Q: What are the target and the starting design?

A: The target is a hemerythrin-like domain-containing protein from Myxococcia, possibly just one domain of it, and the binder is an 84-residue minibinder. Every structure and every effect on binding here comes from computational prediction, not measurement.

Target: MKRDPNLQDLSRDHHHALVLARRAEKTAETGSDEEITSMWESIARTFDSDLGPHFEVEEQQLLPPLEAAGEHELVGRTRSDHERLRALRAQAGDERGRLGRFGELLREHVRFEESELFPTAEKVLDPSELVAVAKASAATPTAVQRADGRAKKGSAE

Starting design: SHFKEAQRYGGRGLKALDEKLQVLKKASPEEQKKLAKMYMLYAFFYMKRLEKKMEKLSPEERKKAQKSLDAMKDVYKELEKVAQ

Structure prediction before any mutation:
Amino acid sequence: MKRDPNLQDLSRDHHHALVLARRAEKTAETGSDEEITSMWESIARTFDSDLGPHFEVEEQQLLPPLEAAGEHELVGRTRSDHERLRALRAQAGDERGRLGRFGELLREHVRFEESELFPTAEKVLDPSELVAVAKASAATPTAVQRADGRAKKGSAE
Amino acid sequence: SHFKEAQRYGGRGLKALDEKLQVLKKASPEEQKKLAKMYMLYAFFYMKRLEKKMEKLSPEERKKAQKSLDAMKDVYKELEKVAQ
Repeated sequence: MKRDPNLQDLSRDHHHALVLARRAEKTAETGSDEEITSMWESIARTFDSDLGPHFEVEEQQLLPPLEAAGEHELVGRTRSDHERLRALRAQAGDERGRLGRFGELLREHVRFEESELFPTAEKVLDPSELVAVAKASAATPTAVQRADGRAKKGSAE
Repeated sequence: SHFKEAQRYGGRGLKALDEKLQVLKKASPEEQKKLAKMYMLYAFFYMKRLEKKMEKLSPEERKKAQKSLDAMKDVYKELEKVAQ
């Protein structure tokens, strides 16, 4: 029922990702061309500082043990969604269409991870595998530290 | 079905690891180190799970699984060299 503590940092990132997805969808629907361009610039920065590192933790630490445990469909979908999101961010052209697709895919992807991927990981992975995910998540200071408004944490370094 | 039986003795995991090694060899130098580390983690946990399954296998079945396990250890060593 409750999210495993070792996945809580990743789930916290998902709250912010859903906000970003909502903004992307709304801007694609009703935004001016200038607002769409500005939103893509914001996404690029957020991707580099937050989403990219978050995807890397999942890909490097969570997916390998899940694949070893036989969860091929969940792993495949996660990798595919990550690559599709990267492609939408990196492509040129059709800025409004791409923005809408990015927002929708990001929202659907986060929901998939929270409702299927993470519960399965909690069920099938050993504690040591989950602890490794937690360690990698904690070592990603920009994703967690900035998300909770603790820019002061980074400045104290 | 045939591959499902091989999966019981580690064959599917070895095939997947061999395929990962081929993907790694085609990757750019910058990506190879990252991929090697990811594939080593897959191999480590797959081998750990296979070893646990082997405790419950018959001696004949265990010999089959041991062949897969040994082959995976060889691939793991190749990945280690790339990950350095």

Q: How does the binder sit?

A: Mostly on its second helix. The binder's M38, L41, Y42, F45 and Y46 lie along a helical stretch of the target from Q60 to A68. Its K48 forms a salt bridge with the target's D126, while its R49 reaches the target's A69, V124 and E129. On the first helix, the binder's K20 pairs with the target's E67 but is also near the like-charged R79.

Q: The first step is Y to A at position 42, where the tyrosine rests against the target's E67 and A68. What happens?

A: The variant scores far below the starting design, which remains the running best. It has no reliable placement on the target, probably because a methyl group cannot cover the surface the ring did.

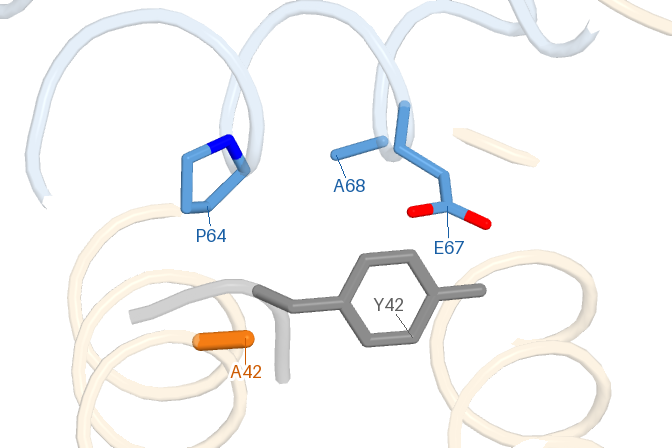
Y to A at binder position 42 beside the target's P64, E67 and A68, with the old side chain gray, the new one orange and target residues blue. Here and below, any dashes link polar atoms that lie close in one sampled model; only those that persist from model to model count as bonds in the text.

Q: What about V to E at position 23, a first-helix site with no lasting target contact?

A: Computed binding goes up, and this becomes the running best. The glutamate makes no lasting contact either, but the binder shifts. Its M38 moves from the target's Q60 to R79, its Y42 trades A68 for P64, its F45 gains P64, and its R49 loses a hydrogen bond to the V124 backbone. The effect seems indirect, and the contacts do not reveal its cause.

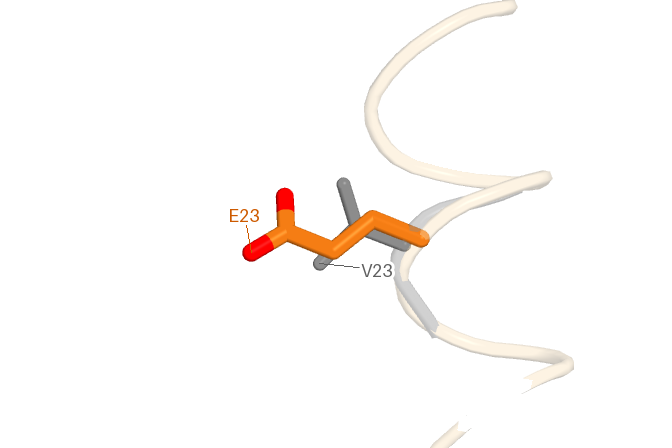
V to E at binder position 23, with the old binder laid onto the new pose and no target residue close enough to draw.

Q: With E23 in place, the binder's F45 lies against the target's P64, P65 and E129. How does F to L at position 45 fare?

A: It is a far poorer predicted binder, with no dependable pose. Leucine is hydrophobic too, but its branched shape may fit the two prolines less well than a flat ring.

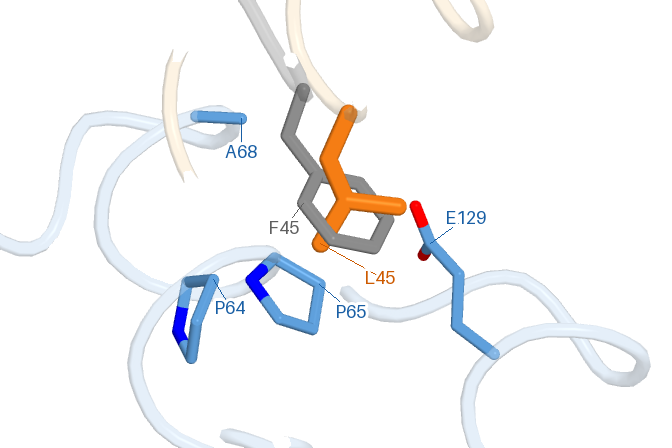
F to L at binder position 45, with the target's P64, P65, A68 and E129.

Q: The binder's Y46 hydrogen-bonds to the target's E67 side chain and backbone, and presses against E67 and A68. What does Y to H at position 46 do?

A: Computed binding drops sharply, and the docking becomes uncertain. Histidine is aromatic but shorter, so it probably cannot put a hydrogen-bonding group where the tyrosine hydroxyl was.

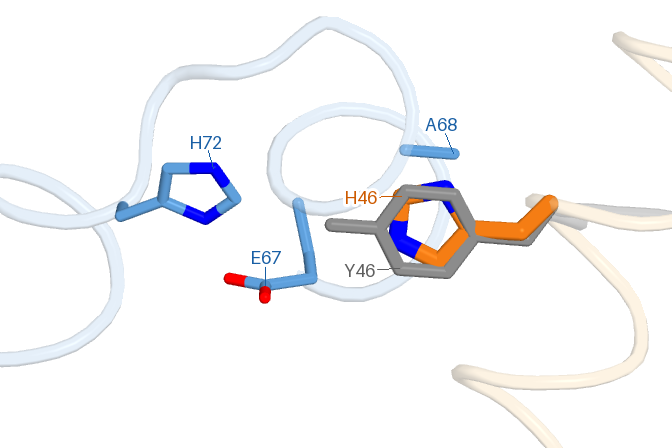
Y to H at binder position 46, near the target's E67, A68 and H72.

Q: And F to N at position 45, replacing the ring that meets the target's P64, P65 and E129?

A: That underperforms badly in silico, leaving no trustworthy pose. A small amide presumably offers the prolines too little surface.

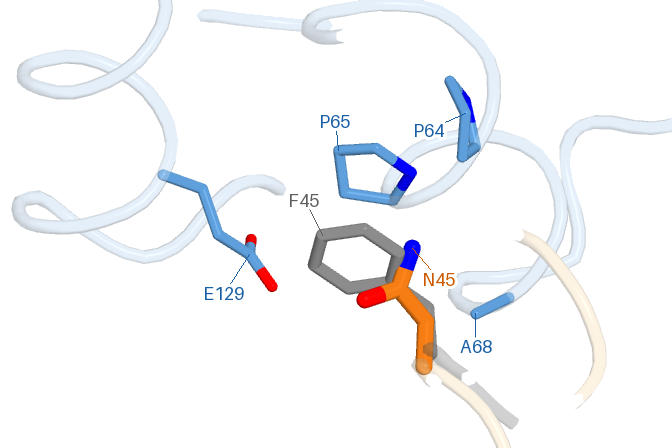
F to N at binder position 45, alongside the target's P64, P65, A68 and E129.

Q: The binder's L35 only grazes the target's R79. What comes of L to V at position 35?

A: The variant is predicted to bind much worse, and its position on the target is unclear. So faint a contact does not explain this. Valine, branched close to the backbone, favors helices less than leucine and might unsettle the second helix.

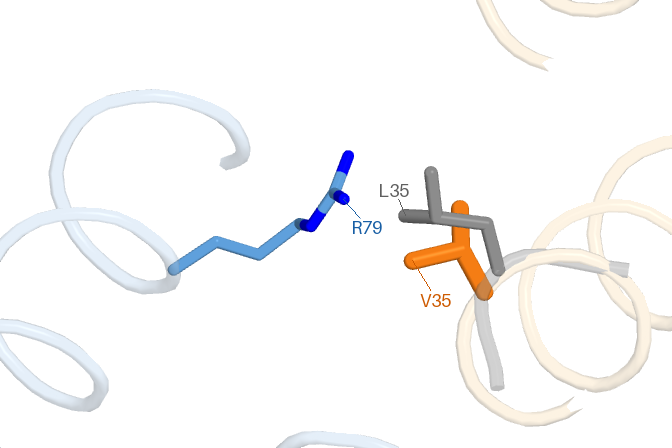
L to V at binder position 35, with the target's R79.

Q: In the running best, Y42 leans on the target's P64 and E67. How about Y to R at position 42?

A: It scores far below the running best and finds no convincing pose. Arginine could in principle pair with E67, but it likely fits the proline poorly and would bring positive charge near the target's R79.

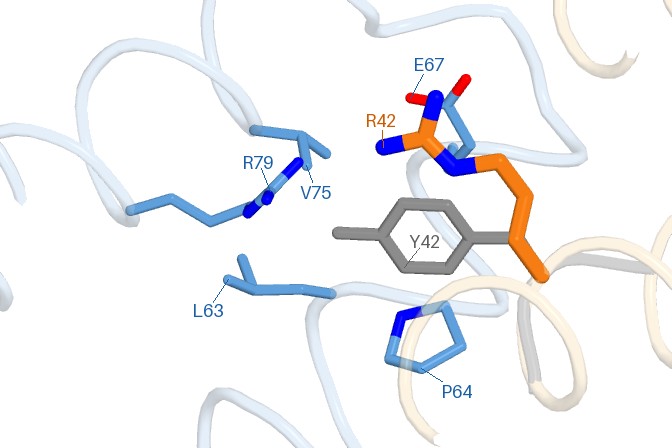
Y to R at binder position 42, among the target's L63, P64, E67, V75 and R79.

Q: What follows from Y to M at position 46, where the tyrosine bonds to the target's E67 and touches A68?

A: Computed binding falls a long way. Methionine still touches A68, but both hydrogen bonds and the packing with E67 disappear. Hydrophobic contact alone appears insufficient here.

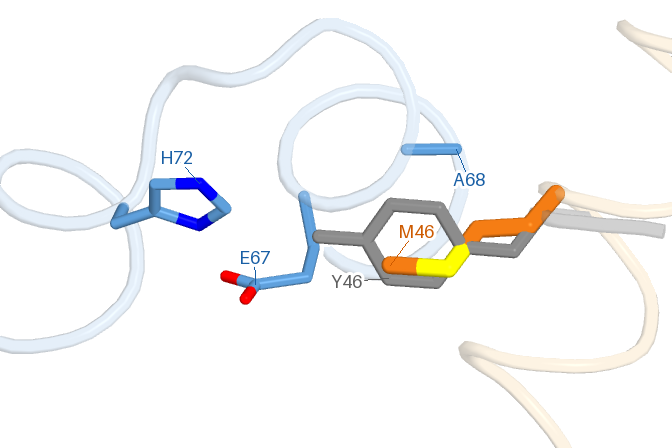
Y to M at binder position 46, beside the target's E67, A68 and H72.

Q: Then F to K at position 45, again in place of the ring against the target's P64, P65 and E129?

A: This is a much poorer predicted binder, without a settled pose. The nearby E129 might seem to suit lysine, but a flexible charged chain probably cannot stand in for a ring on the prolines.

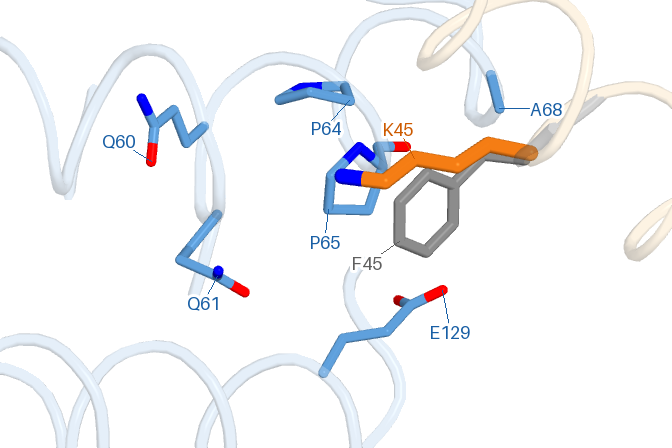
F to K at binder position 45, with target residues including P64, P65 and E129.

Q: The binder's Y39 just brushes the target's R79. What is the result of Y to M at position 39?

A: It underperforms the running best by a wide margin in silico. Methionine makes no persistent target contact, and the binder's M38 loses R79 too. Elsewhere, the binder's R12 meets the target's H72, and its K48 forms salt bridges with D126 and E129. These gains do not compensate, which suggests the tyrosine helps hold the binder against R79.

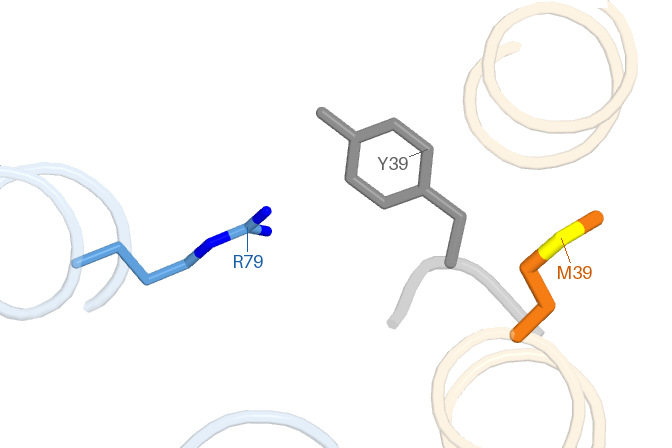
Y to M at binder position 39, next to the target's R79.

Q: What about Y to W at position 42, the site resting on the target's P64 and E67?

A: It is predicted to bind far worse, with no reliable docking. Being aromatic is apparently not enough: tryptophan may be too bulky, and it lacks the hydroxyl.

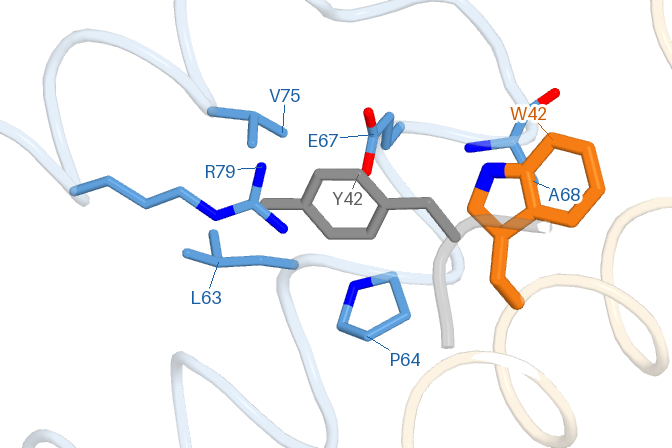
Y to W at binder position 42, with target residues including P64, E67 and R79.

Q: How does F to H at position 45 do, against the same P64, P65 and E129 of the target?

A: It outperforms the running best in silico and takes its place, carrying E23 along. Histidine stays on both prolines, though the E129 contact goes. Unlike leucine, asparagine and lysine, it keeps a flat aromatic ring, which is likely what the prolines need. The contacts do not explain its edge over phenylalanine.

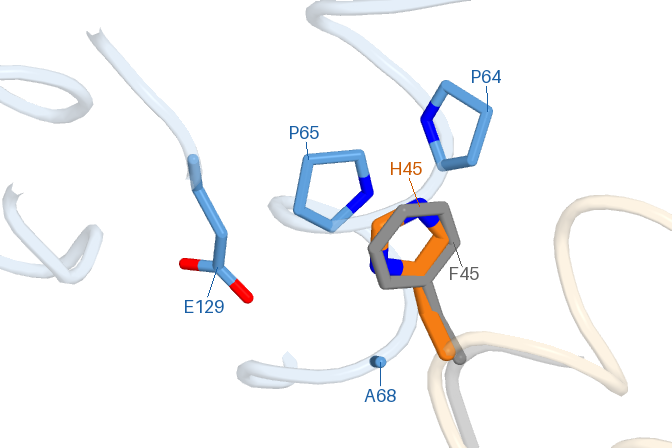
F to H at binder position 45, near the target's P64, P65, A68 and E129.

Q: The binder's G13, in the first helix, has no regular contact with the target. What does G to A at position 13 do?

A: Computed binding rises greatly, making this the running best, with E23 and H45 retained. Alanine has no regular contact either. However, the binder's Y9 now hydrogen-bonds to the target's A68 backbone, and its Y39 both hydrogen-bonds to R79 and lies against it. Alanine favors helices much more than glycine, so it may steady the fold that presents these tyrosines.

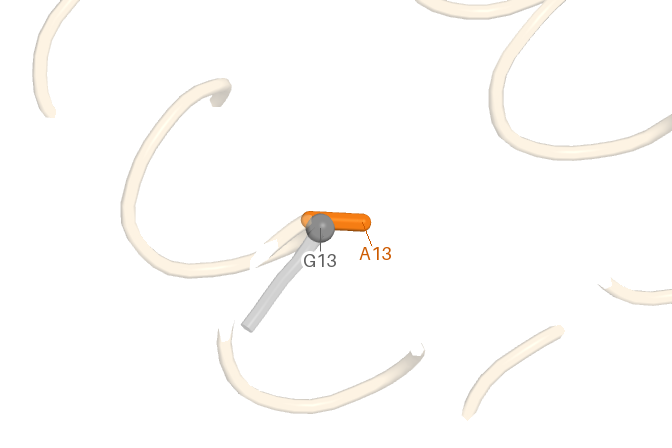
G to A at binder position 13, with no target residue near enough to draw.

Q: The binder's R49 now touches the target's A68 and A69, hydrogen-bonds to the V124 backbone and forms a salt bridge with E129. What about R to V at position 49?

A: The variant scores far below the running best and cannot be placed with confidence. Short, uncharged valine can make neither polar interaction, which probably removes an anchor.

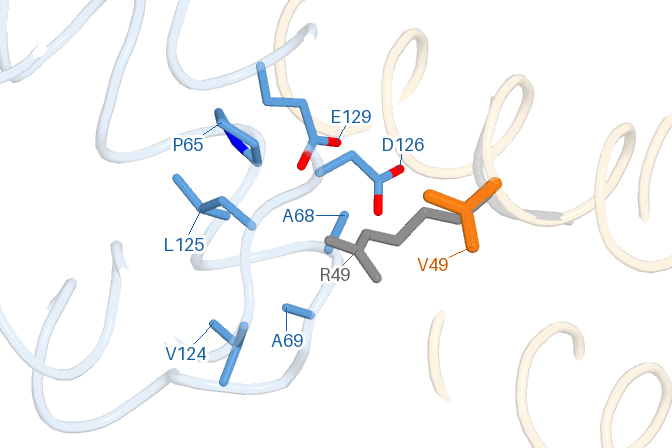
R to V at binder position 49, with target residues including A68, A69, V124 and E129.

Q: And Y to L at position 46, where the tyrosine still bonds to the target's E67 and covers A68?

A: Computed binding goes down steeply, and no clear pose emerges. Together with histidine and methionine, this suggests the site needs both tyrosine's reach and its hydroxyl.

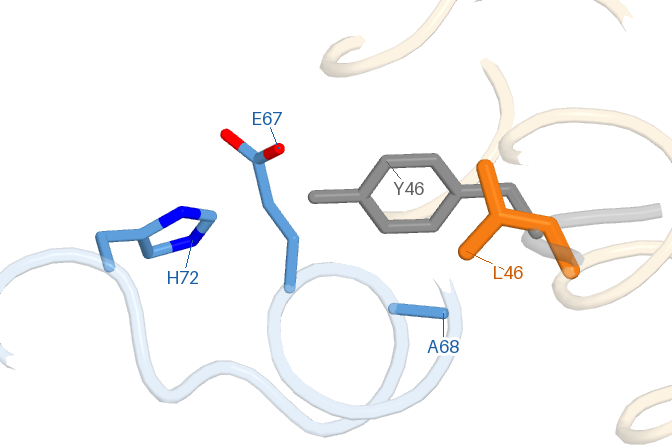
Y to L at binder position 46, alongside the target's E67, A68 and H72.

Q: What happens with Y to Q at position 42, whose ring remains on the target's P64 and E67?

A: It is predicted to bind much worse, and its placement is uncertain. Glutamine can hydrogen-bond but has no ring. With alanine, arginine and tryptophan also scoring far lower, tyrosine's particular size and shape seem to matter.

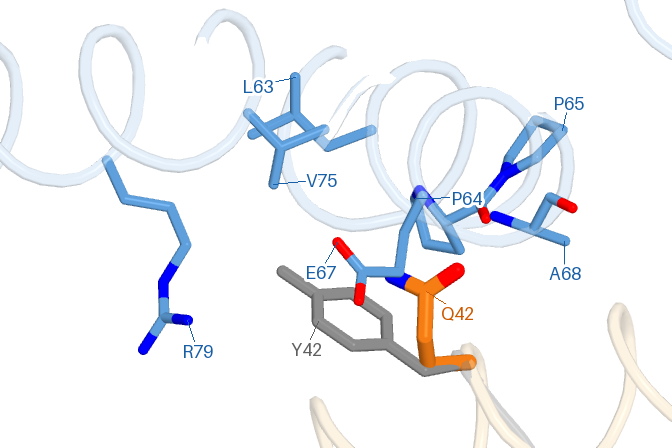
Y to Q at binder position 42, with target residues including P64, E67, A68 and R79.

Q: Which design comes out best overall?

A: The one with V to E at position 23, F to H at position 45 and G to A at position 13. It scores far above the start, and its interface is predicted with confidence.

Final design: SHFKEAQRYGGRALKALDEKLQELKKASPEEQKKLAKMYMLYAFHYMKRLEKKMEKLSPEERKKAQKSLDAMKDVYKELEKVAQ

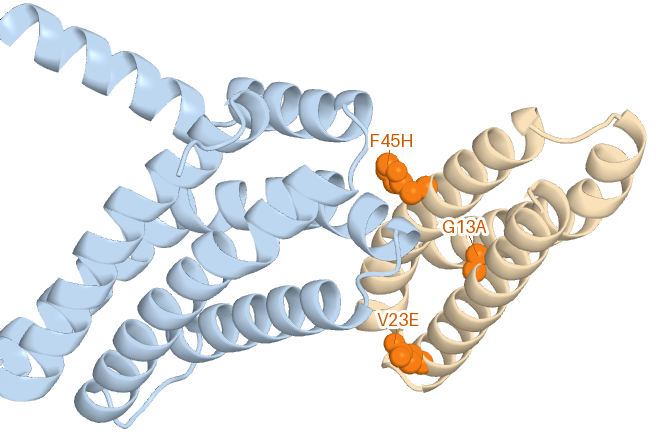
The whole final complex, with the target pale blue, the binder pale orange and the side chains that differ from the start as orange spheres.

Q: So what does this target want from a binder?

A: The predictions favor a helix that lays rings along the target's P64 to A68. On the binder, that means tyrosine at 42 against P64 and E67, histidine or, less favorably, phenylalanine at 45 on the two prolines, and tyrosine at 46 hydrogen-bonding to E67.

On one flank, they favor arginine at binder position 49, reaching the target's V124 backbone and E129. On the other, they favor tyrosine at 39 against the target's R79, with leucine kept at 35. The binder's Y9, M38, L41 and K52 also make contacts, the last a salt bridge with the target's D126, but no step tests them. Away from the interface, alanine at 13 and glutamate at 23 are preferred.

The predictions argue against swapping the binder's rings at 39, 42, 45 and 46 for non-aromatic side chains, treating aromatics as interchangeable, putting valine at 35 or 49, or assuming that a residue with little target contact is free to change.